# Mutating a minibinder against competence protein CoiA

The target is competence protein CoiA from Gammaproteobacteria.

Target sequence: MAFICIKNDEKIYSFIYSLKDWIALKEDKASSFNMACCGNQAILKTSKLGTQFFAHKAKPKDSNCSTGGETAEHMHIKYLVMKELDRNGWNVEVEKRGVTPSGEEWIADIYVEKGKAKIAIEVQWSPQTFIETKRRQEKYAQSGVRCKVCVVA

Starting binder: QLEVTVEEERTKNGTVFIQLTFSKKGSPKPIIIRIHFPGVDDDSGDEVDELFSILIRILRNAFSRAFSR

Predicted structure:
């Protein structure tokens, strides 16, 4: 399952399409749709949650493609994040690789840019997997990072 | 109620991670978003505030619908 495919040699993203345009794209029999990971034929799907995504049309014996492991809810949260940031003028990239100025390599599930802001976002769907949750929250204000902690009814 | 906590982590290489944890009382499964800034010191405060506001809005709606009884 993927948010990117290759349509007629051009990369397209599932989250940029309105429902109407996504349906029209599903009906486009003149174009080729291929998975970015392997080049095999892709089909366009919409999950029960409303996630628009690309899947392999047939299950190839190709060992290089992951076809599972992510829950529908996890994928849907990532989809909503990308969709809303795109709609709010952020440039969105999926599974972006990069290197910091200090030479640290990174891979971002979601990478977004607007103005000078360059931000990688990871969505984790699990009980407390980050051991250092005890960090002082006040440090964000002193470090020049703007953050807000709120309880929402 | 939806509760949001914000934490910061700095790696040895100077990368800053901000972790947002979204949890609802009575729900065992939080939503965790980690944000890191792959650039060096960048004064992007307004854009970062906008991003957090958008994320909180999205996750409030998703968490209310998907995990409400």
């Amino acid at each position: 399952m993927a948010f990117i495919c290759i349509k007629n040699d051009e990369k397209i993203y599932s989250f940029i399409y309105s429902l109407k345009d996504w349906i029209a794209l599903k009906e486009d029999k003149a174009s080729s749709f291929n998975m970015a990971c392997c080049g095999n034929q892709a089909i366009l799907k919409t999950s029960k949650l409303g996630t628009q995504f690309f899947a392999h049309k047939a299950k190839p014996k190709d060992s290089n493609c992951s076809t599972g492991g992510e829950t529908a809810e996890h994928m849907h949260i990532k989809y909503l994040v990308m969709k809303e940031l795109d709609r709010n003028g952020w440039n969105v990239e999926v599974e972006k690789r990069g290197v910091t100025p200090s030479g640290e390599e990174w891979i971002a599930d979601i990478y977004v840019e607007k103005g000078k802001a360059k931000i990688a976002i990871e969505v984790q769907w699990s009980p407390q997997t980050f051991i250092e949750t005890k960090r002082r929250q006040e440090k964000y204000a002193q470090s020049g990072v703007r953050c807000k902690v709120c309880v929402v009814a | 109620q939806l509760e949001v906590t914000v934490e910061e982590e700095r790696t040895k290489n100077g990368t800053v991670f901000i972790q947002l944890t979204f949890s609802k009382k009575g729900s065992p499964k939080p939503i965790i978003i980690r944000i890191h800034f792959p650039g060096v010191d960048d004064d992007s405060g307004d854009e970062v505030d906008e991003l957090f506001s958008i994320l909180i809005r999205i996750l409030r709606n998703a968490f209310s619908r998907a995990f409400s009884r």

All structures and binding outcomes here are computed predictions, not measurements.

## Step 1: E8→D/E9→A

With E8→D/E9→A, the modelled interaction stays about the same. On the binder's first strand, E8 lies against target Y140 and hydrogen-bonds to it through its backbone. D8 gives this up and only grazes target V145 and R146, but A9 now meets Y140, which may offset the loss. The starting design remains the parent, the best design so far.

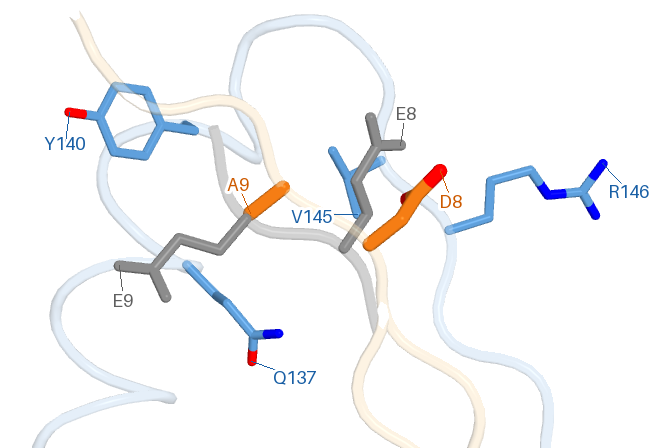
E8→D/E9→A near target Q137, Y140, V145 and R146, with the old binder overlaid on the new pose, old side chains gray, new ones orange and target residues blue. In every panel, a dashed line is a polar contact in that particular model; the description keeps to bonds found in a majority of the models.

## Step 2: I35→M/A66→I

I35→M/A66→I makes the modelled interaction stronger. On the binder's third strand, I35 touches target I119, whereas the longer, more flexible methionine reaches I121 as well. In the binder's helix, A66 has no lasting partner, but isoleucine settles against target E73, I77 and W125. Both mutations plausibly bury more nonpolar surface, though their contributions cannot be separated. Both are carried forward.

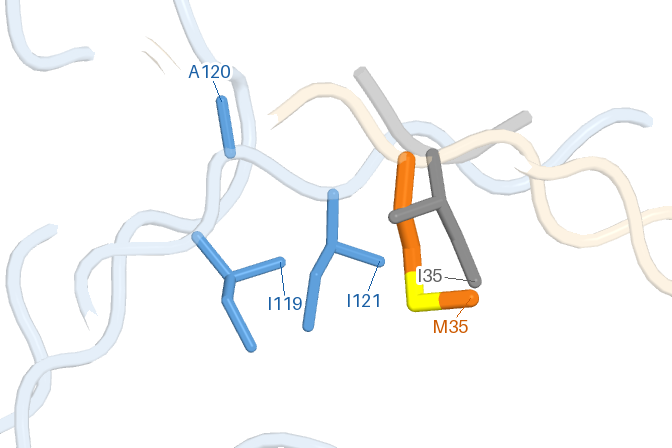
I35→M beside target I119, A120 and I121.

## Step 3: P30→Q

The modelled interaction gets stronger with P30→Q. This third-strand proline rests on target T129, while glutamine only brushes Q124, W125 and S126, so direct contacts hardly explain the gain. Proline restricts the backbone and lacks the amide hydrogen used in strand pairing, so replacing it may help the strand lie along the target. This design becomes the parent.

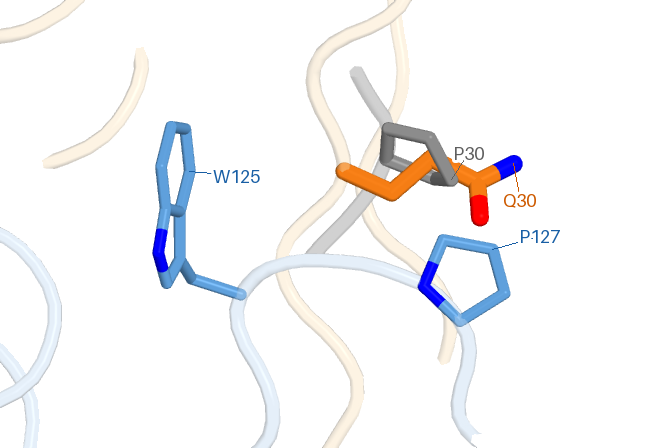
P30→Q near target W125 and P127, with the old binder overlaid on the new pose.

## Step 4: I31→A/V40→P

After I31→A/V40→P, the modelled interaction is much weaker. Binder I31 reaches from the third strand to I77 in a target helix; alanine touches target W125 instead. Binder loop position 40 has no stable contact either way. Alanine may leave a hydrophobic gap, or proline may distort the loop. Neither mutation is kept.

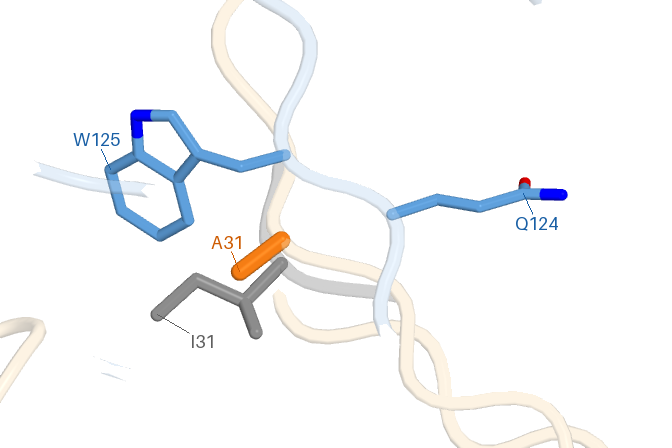
I31→A near target Q124 and W125, with the old binder overlaid on the new pose.

## Step 5: F17→L/Q30→F

F17→L/Q30→F weakens the modelled interaction. On the binder's second strand, F17 sits against target Q137 and Y140, and leucine holds neither. Binder F30 finds target T129, F130 and T133, but the binder's helix residues I58 and L59 lose target V81. The new aromatic contacts apparently do not repay these losses, and the parent stays.

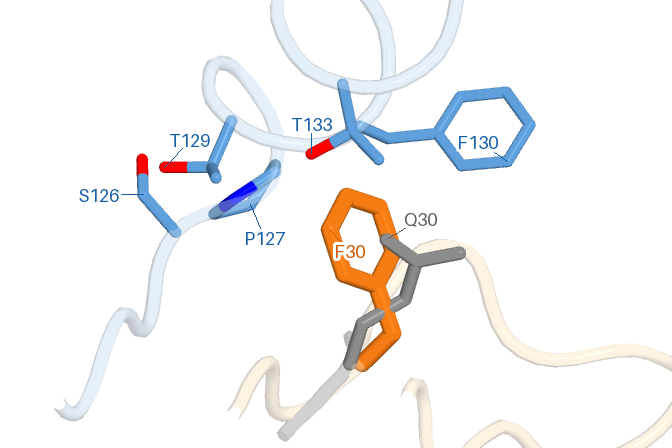
Q30→F with target S126, P127, T129, F130 and T133, the old binder overlaid on the new pose.

## Step 6: E3→R/K29→R

With E3→R/K29→R, the modelled interaction gets stronger. Binder K29 only skims target W125, whereas arginine hydrogen-bonds to that residue's backbone and lies along W125, S126 and P127. Its flat guanidinium group suits a site offering both backbone oxygen and ring surfaces. Binder position 3 goes from no lasting contact to a light touch on target V149, C150 and V151.

Further along the first strand, binder V6 and E8 gain backbone hydrogen bonds to target K148 and R146. The contacts point toward R29, but this step cannot divide the credit. Both mutations enter the parent.

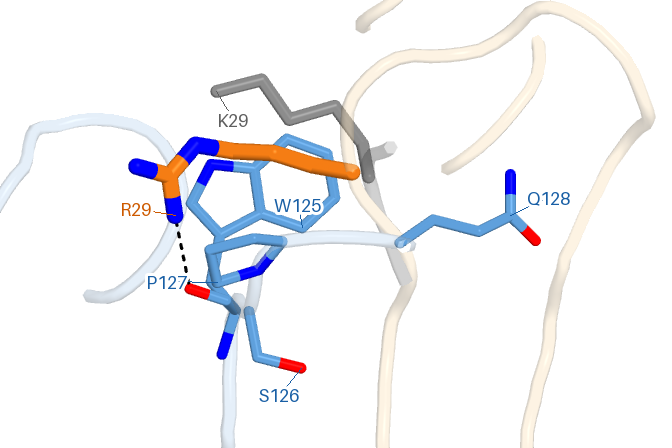
K29→R beside target W125, S126, P127 and Q128, with the old binder overlaid on the new pose.

## Step 7: L2→F/S44→E

The modelled interaction weakens with L2→F/S44→E. Binder F2 keeps the backbone hydrogen bond to target V152 but loses leucine's snug fit against it. In the binder's helix, S44 touches target K116 and A117, while glutamate retains only K116. Either larger side chain may fit less well, and both are dropped.

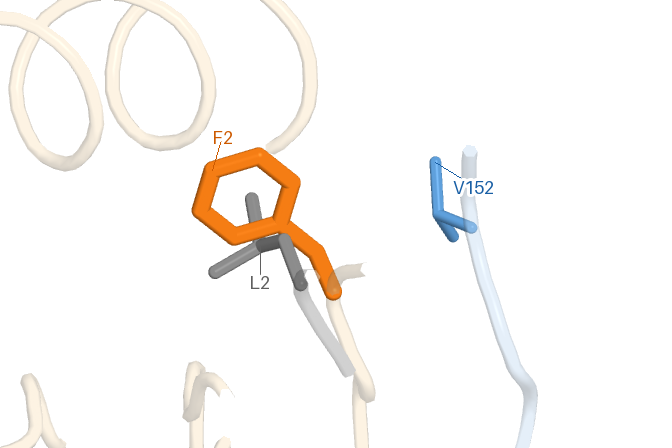
L2→F next to target V152.

## Step 8: T5→R/E47→L

T5→R/E47→L leaves the modelled interaction essentially unchanged. In the binder's helix, L47 meets target W90, K114 and A117 just as glutamate does, suggesting that these contacts need no charge. Binder R5 gives up threonine's contact with target V149 and sits near the likewise positive target R136. The first strand also loses backbone bonds, while binder E50 gains a hydrogen bond to target W90. Opposing effects may cancel; the parent is retained.

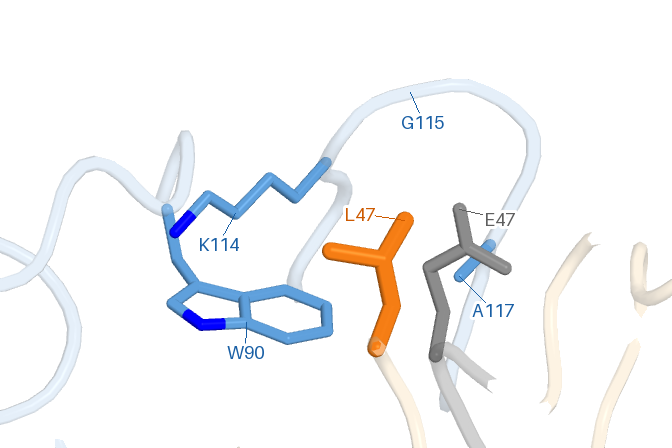
E47→L among target W90, K114, G115 and A117.

## Step 9: E9→Y/S44→E

The modelled interaction holds level with E9→Y/S44→E. Binder Y9 keeps target V145 and trades S143 for Y140. Binder E44 now loses steady contact with both target K116 and A117, while binder R34 gains a salt bridge to target E122. Tolerance of S44→E here casts suspicion on L2→F in step 7, although tyrosine could be masking a cost. The parent stays.

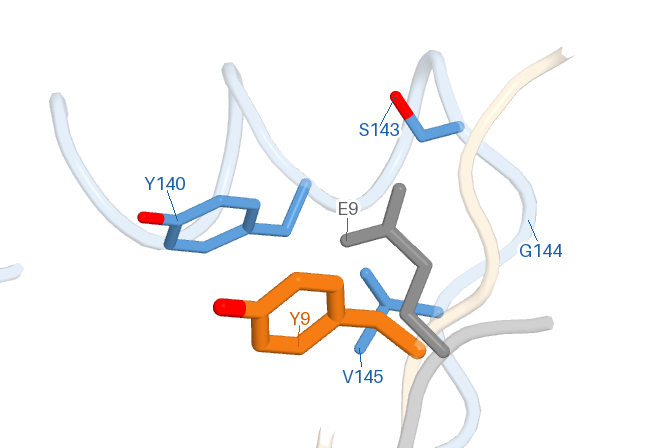
E9→Y near target Y140, S143, G144 and V145.

## Step 10: Q30→R/F37→L

Q30→R/F37→L gives a weaker modelled interaction. In the current parent, Q30 pairs with the backbone of target S126 and leans on Q128. Arginine keeps the pairing but leaves Q128, and binder loop residues K24, S27 and P28 lose their hydrogen bonds to it too. Binder L37 still touches target I119, as phenylalanine does. The disrupted Q128 network is the likelier cause, though it is not isolated. Neither mutation is kept.

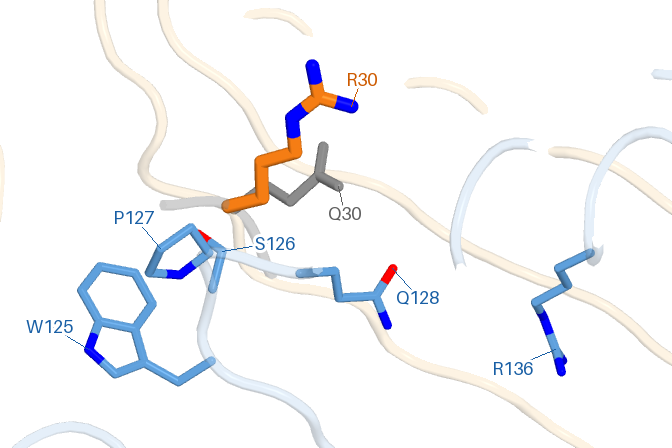
Q30→R with target W125, S126, P127, Q128 and R136.

## Step 11: Q30→G/M35→F

With Q30→G/M35→F, the modelled interaction gets much weaker. Glycine preserves the backbone bond to target S126 but has no side chain to offer Q128, which also loses its bonds to binder K24 and S27. Binder F35 touches target I119 and I121, as methionine does. Glycine may loosen the strand, and the rigid ring may crowd its neighbours. The pair is discarded.

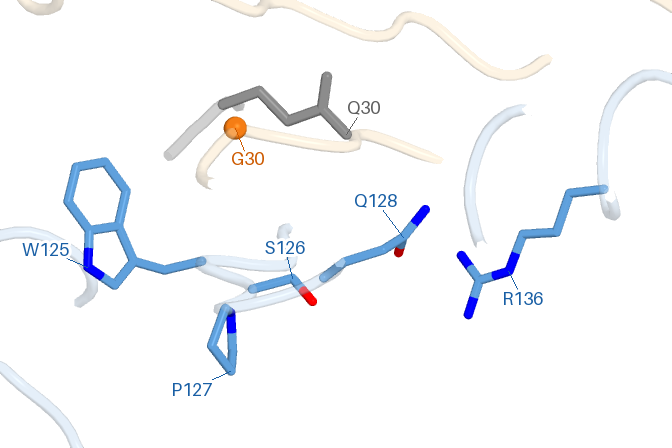
Q30→G with target W125, S126, P127, Q128 and R136.

## Step 12: R34→L/A62→R

R34→L/A62→R makes the modelled interaction weaker. On the binder's third strand, leucine keeps the backbone pairing with target E122 but cannot replace arginine's hydrogen bond to target Y140. In the binder's helix, R62 presses on target L80, which alanine only grazes, while I58 and L59 lose target V81. The missing bond or a nudged helix could be responsible. The parent stands.

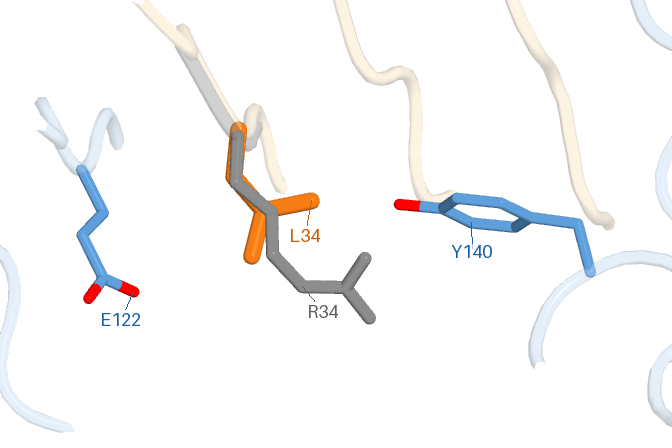
R34→L near target E122 and Y140.

## Step 13: E8→R/R60→V

Little changes in the modelled interaction with E8→R/R60→V. Binder position 8 loses its backbone bond to target R146 and just brushes V145 and R146. In the binder's helix, valine gives up R60's contact with target V152. The contacts do not explain why these losses cost so little. Neither mutation is carried forward.

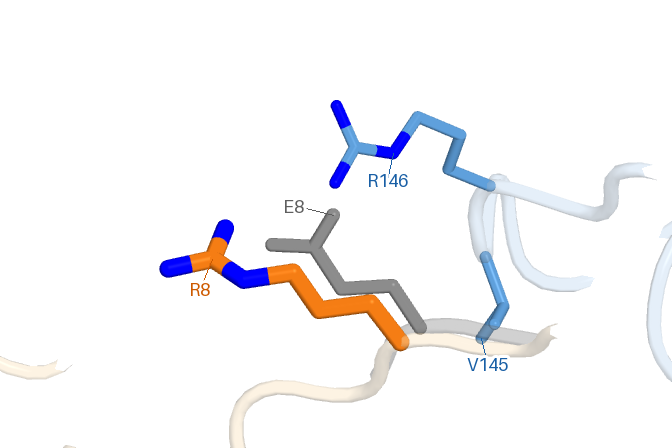
E8→R beside target V145 and R146.

## Step 14: V6→Q/R69→F

After V6→Q/R69→F, the modelled interaction is about as strong as before. Binder position 6 pairs with target K148 through backbone atoms, which glutamine supplies as well as valine. At the binder's end, R69 has only a faint contact with target K48 and phenylalanine has no steady one, so there is probably little to lose. The parent is unchanged.

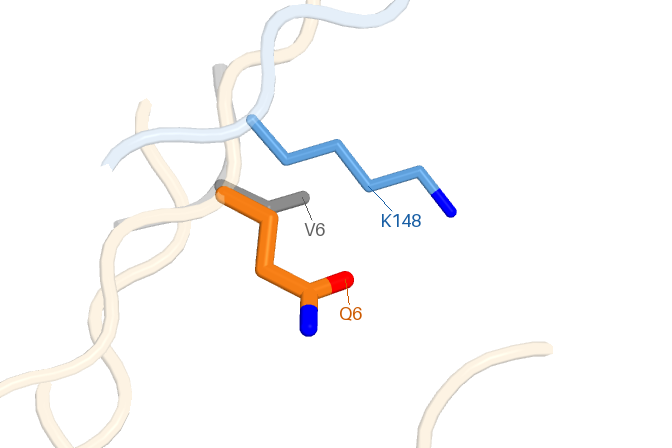
V6→Q next to target K148.

## Step 15: G39→E

G39→E has no appreciable effect on the modelled interaction. The loop glycine has no regular partner, whereas glutamate forms a salt bridge with target K118, and binder D41 comes against target K116. Charged groups must shed some water to pair, which may cancel the benefit here. The parent keeps glycine.

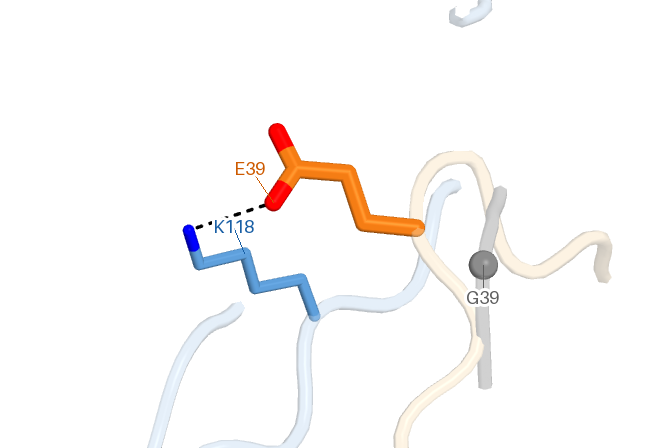
G39→E next to target K118.

## Step 16: K24→L/R65→V

The modelled interaction gets weaker with K24→L/R65→V. The backbone of binder K24 hydrogen-bonds to target Q128, which L24 scarcely reaches; a side-chain swap may thus shift the loop itself. Binder position 65 exchanges light contacts with target H76 and L80 for one with L49, and binder I58 and L59 again lose target V81. Either site could carry the cost, and both mutations are dropped.

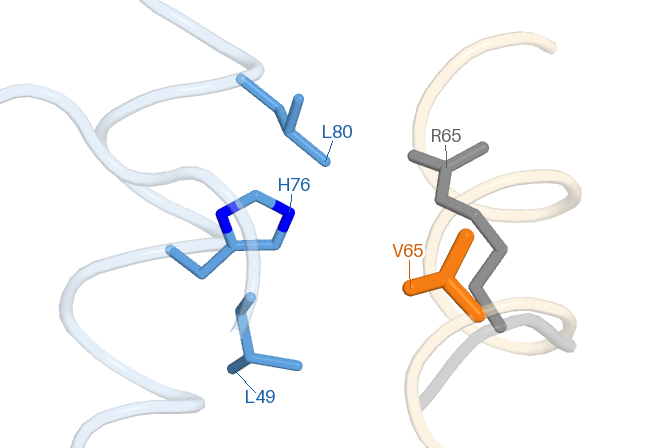
R65→V near target L49, H76 and L80.

## Step 17: E9→Q/L59→I

E9→Q/L59→I leaves the modelled interaction roughly level. Binder Q9 keeps target V145 and swaps S143 for Y140. In the binder's helix, isoleucine loses leucine's contact with target V81 and only skims I77. New hydrogen bonds from binder S44 to the backbone of target K116 and A117 may compensate. The parent stays.

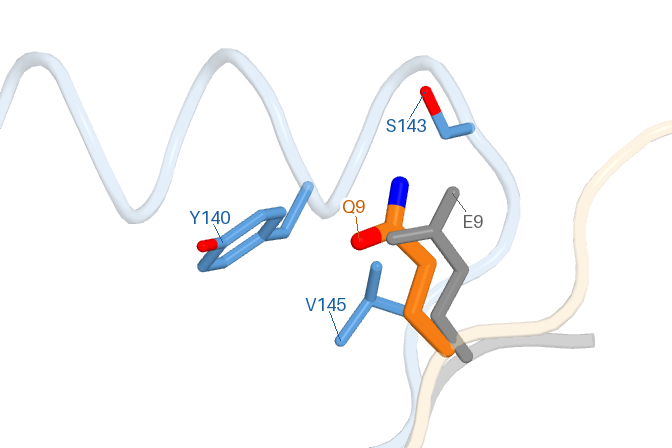
E9→Q near target Y140, S143 and V145.

## Step 18: R29→K

R29→K weakens the modelled interaction. Lysine still lies against target W125 but loses the hydrogen bond to its backbone and the contacts with S126 and P127. Binder K24, S27 and Q30 also let go of target Q128. This reversal isolates one mutation from step 6: since both side chains are positive, arginine's advantage probably lies in its shape and hydrogen bonding. R29 is retained.

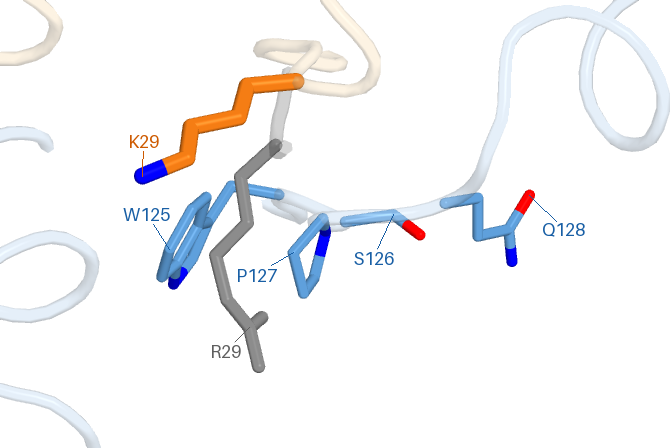
R29→K beside target W125, S126, P127 and Q128.

## The resulting design

The best design is the parent from step 6, carrying E3→R/K29→R/P30→Q/I35→M/A66→I. Its modelled interaction is much stronger than the starting binder's, and its interface is predicted with confidence.

Final binder: QLRVTVEEERTKNGTVFIQLTFSKKGSPRQIIIRMHFPGVDDDSGDEVDELFSILIRILRNAFSRIFSR

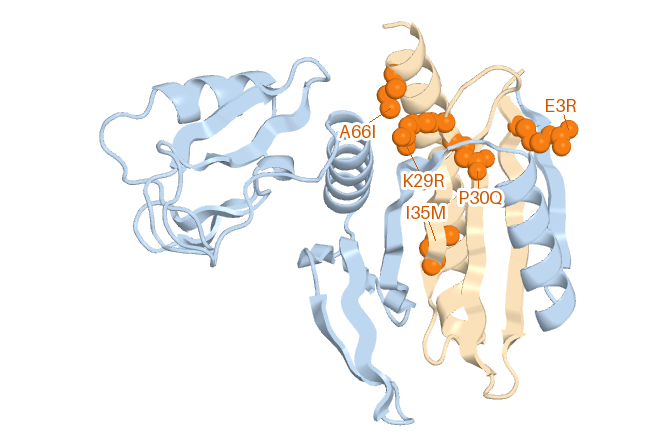
The final complex, with the target pale blue, the binder pale orange and side chains that differ from the start as orange spheres.

## What CoiA wants from a binder

The predictions favor a binder that pairs backbone to backbone with the target's strands. Binder positions 2, 4, 6 and 8 run along target V152 to R146, and positions 30, 32, 34 and 36 along target S126 to A120.

The clearest side-chain preferences lie beside target W125 to Q128, where single mutations favor arginine over lysine at binder position 29 and glutamine over proline at 30. Phenylalanine, arginine and glycine at 30 all appear in designs with weaker predicted binding, though each comes with a second mutation.

Hydrophobic side chains fill out the favored interface: binder I31 against target I77 and W125, M35 against I119 and I121, and I66 against E73, I77 and W125, with M35 and I66 supported only as a pair. The binder's helix adds L51, I54, L55, I58 and L59 over the target surface around V81, L85 and W90. Paired mutations also suggest keeping binder L2, F17, K24 and the hydrogen-bonding R34.

The predictions argue against disturbing the binder loop that holds target Q128, and most strongly against I31→A/V40→P and Q30→G/M35→F, each of which strips down a third-strand side chain. Binder positions 6, 8, 9, 47 and 69 appear tolerant of the substitutions tried, and an extra salt bridge from position 39 brings no predicted gain.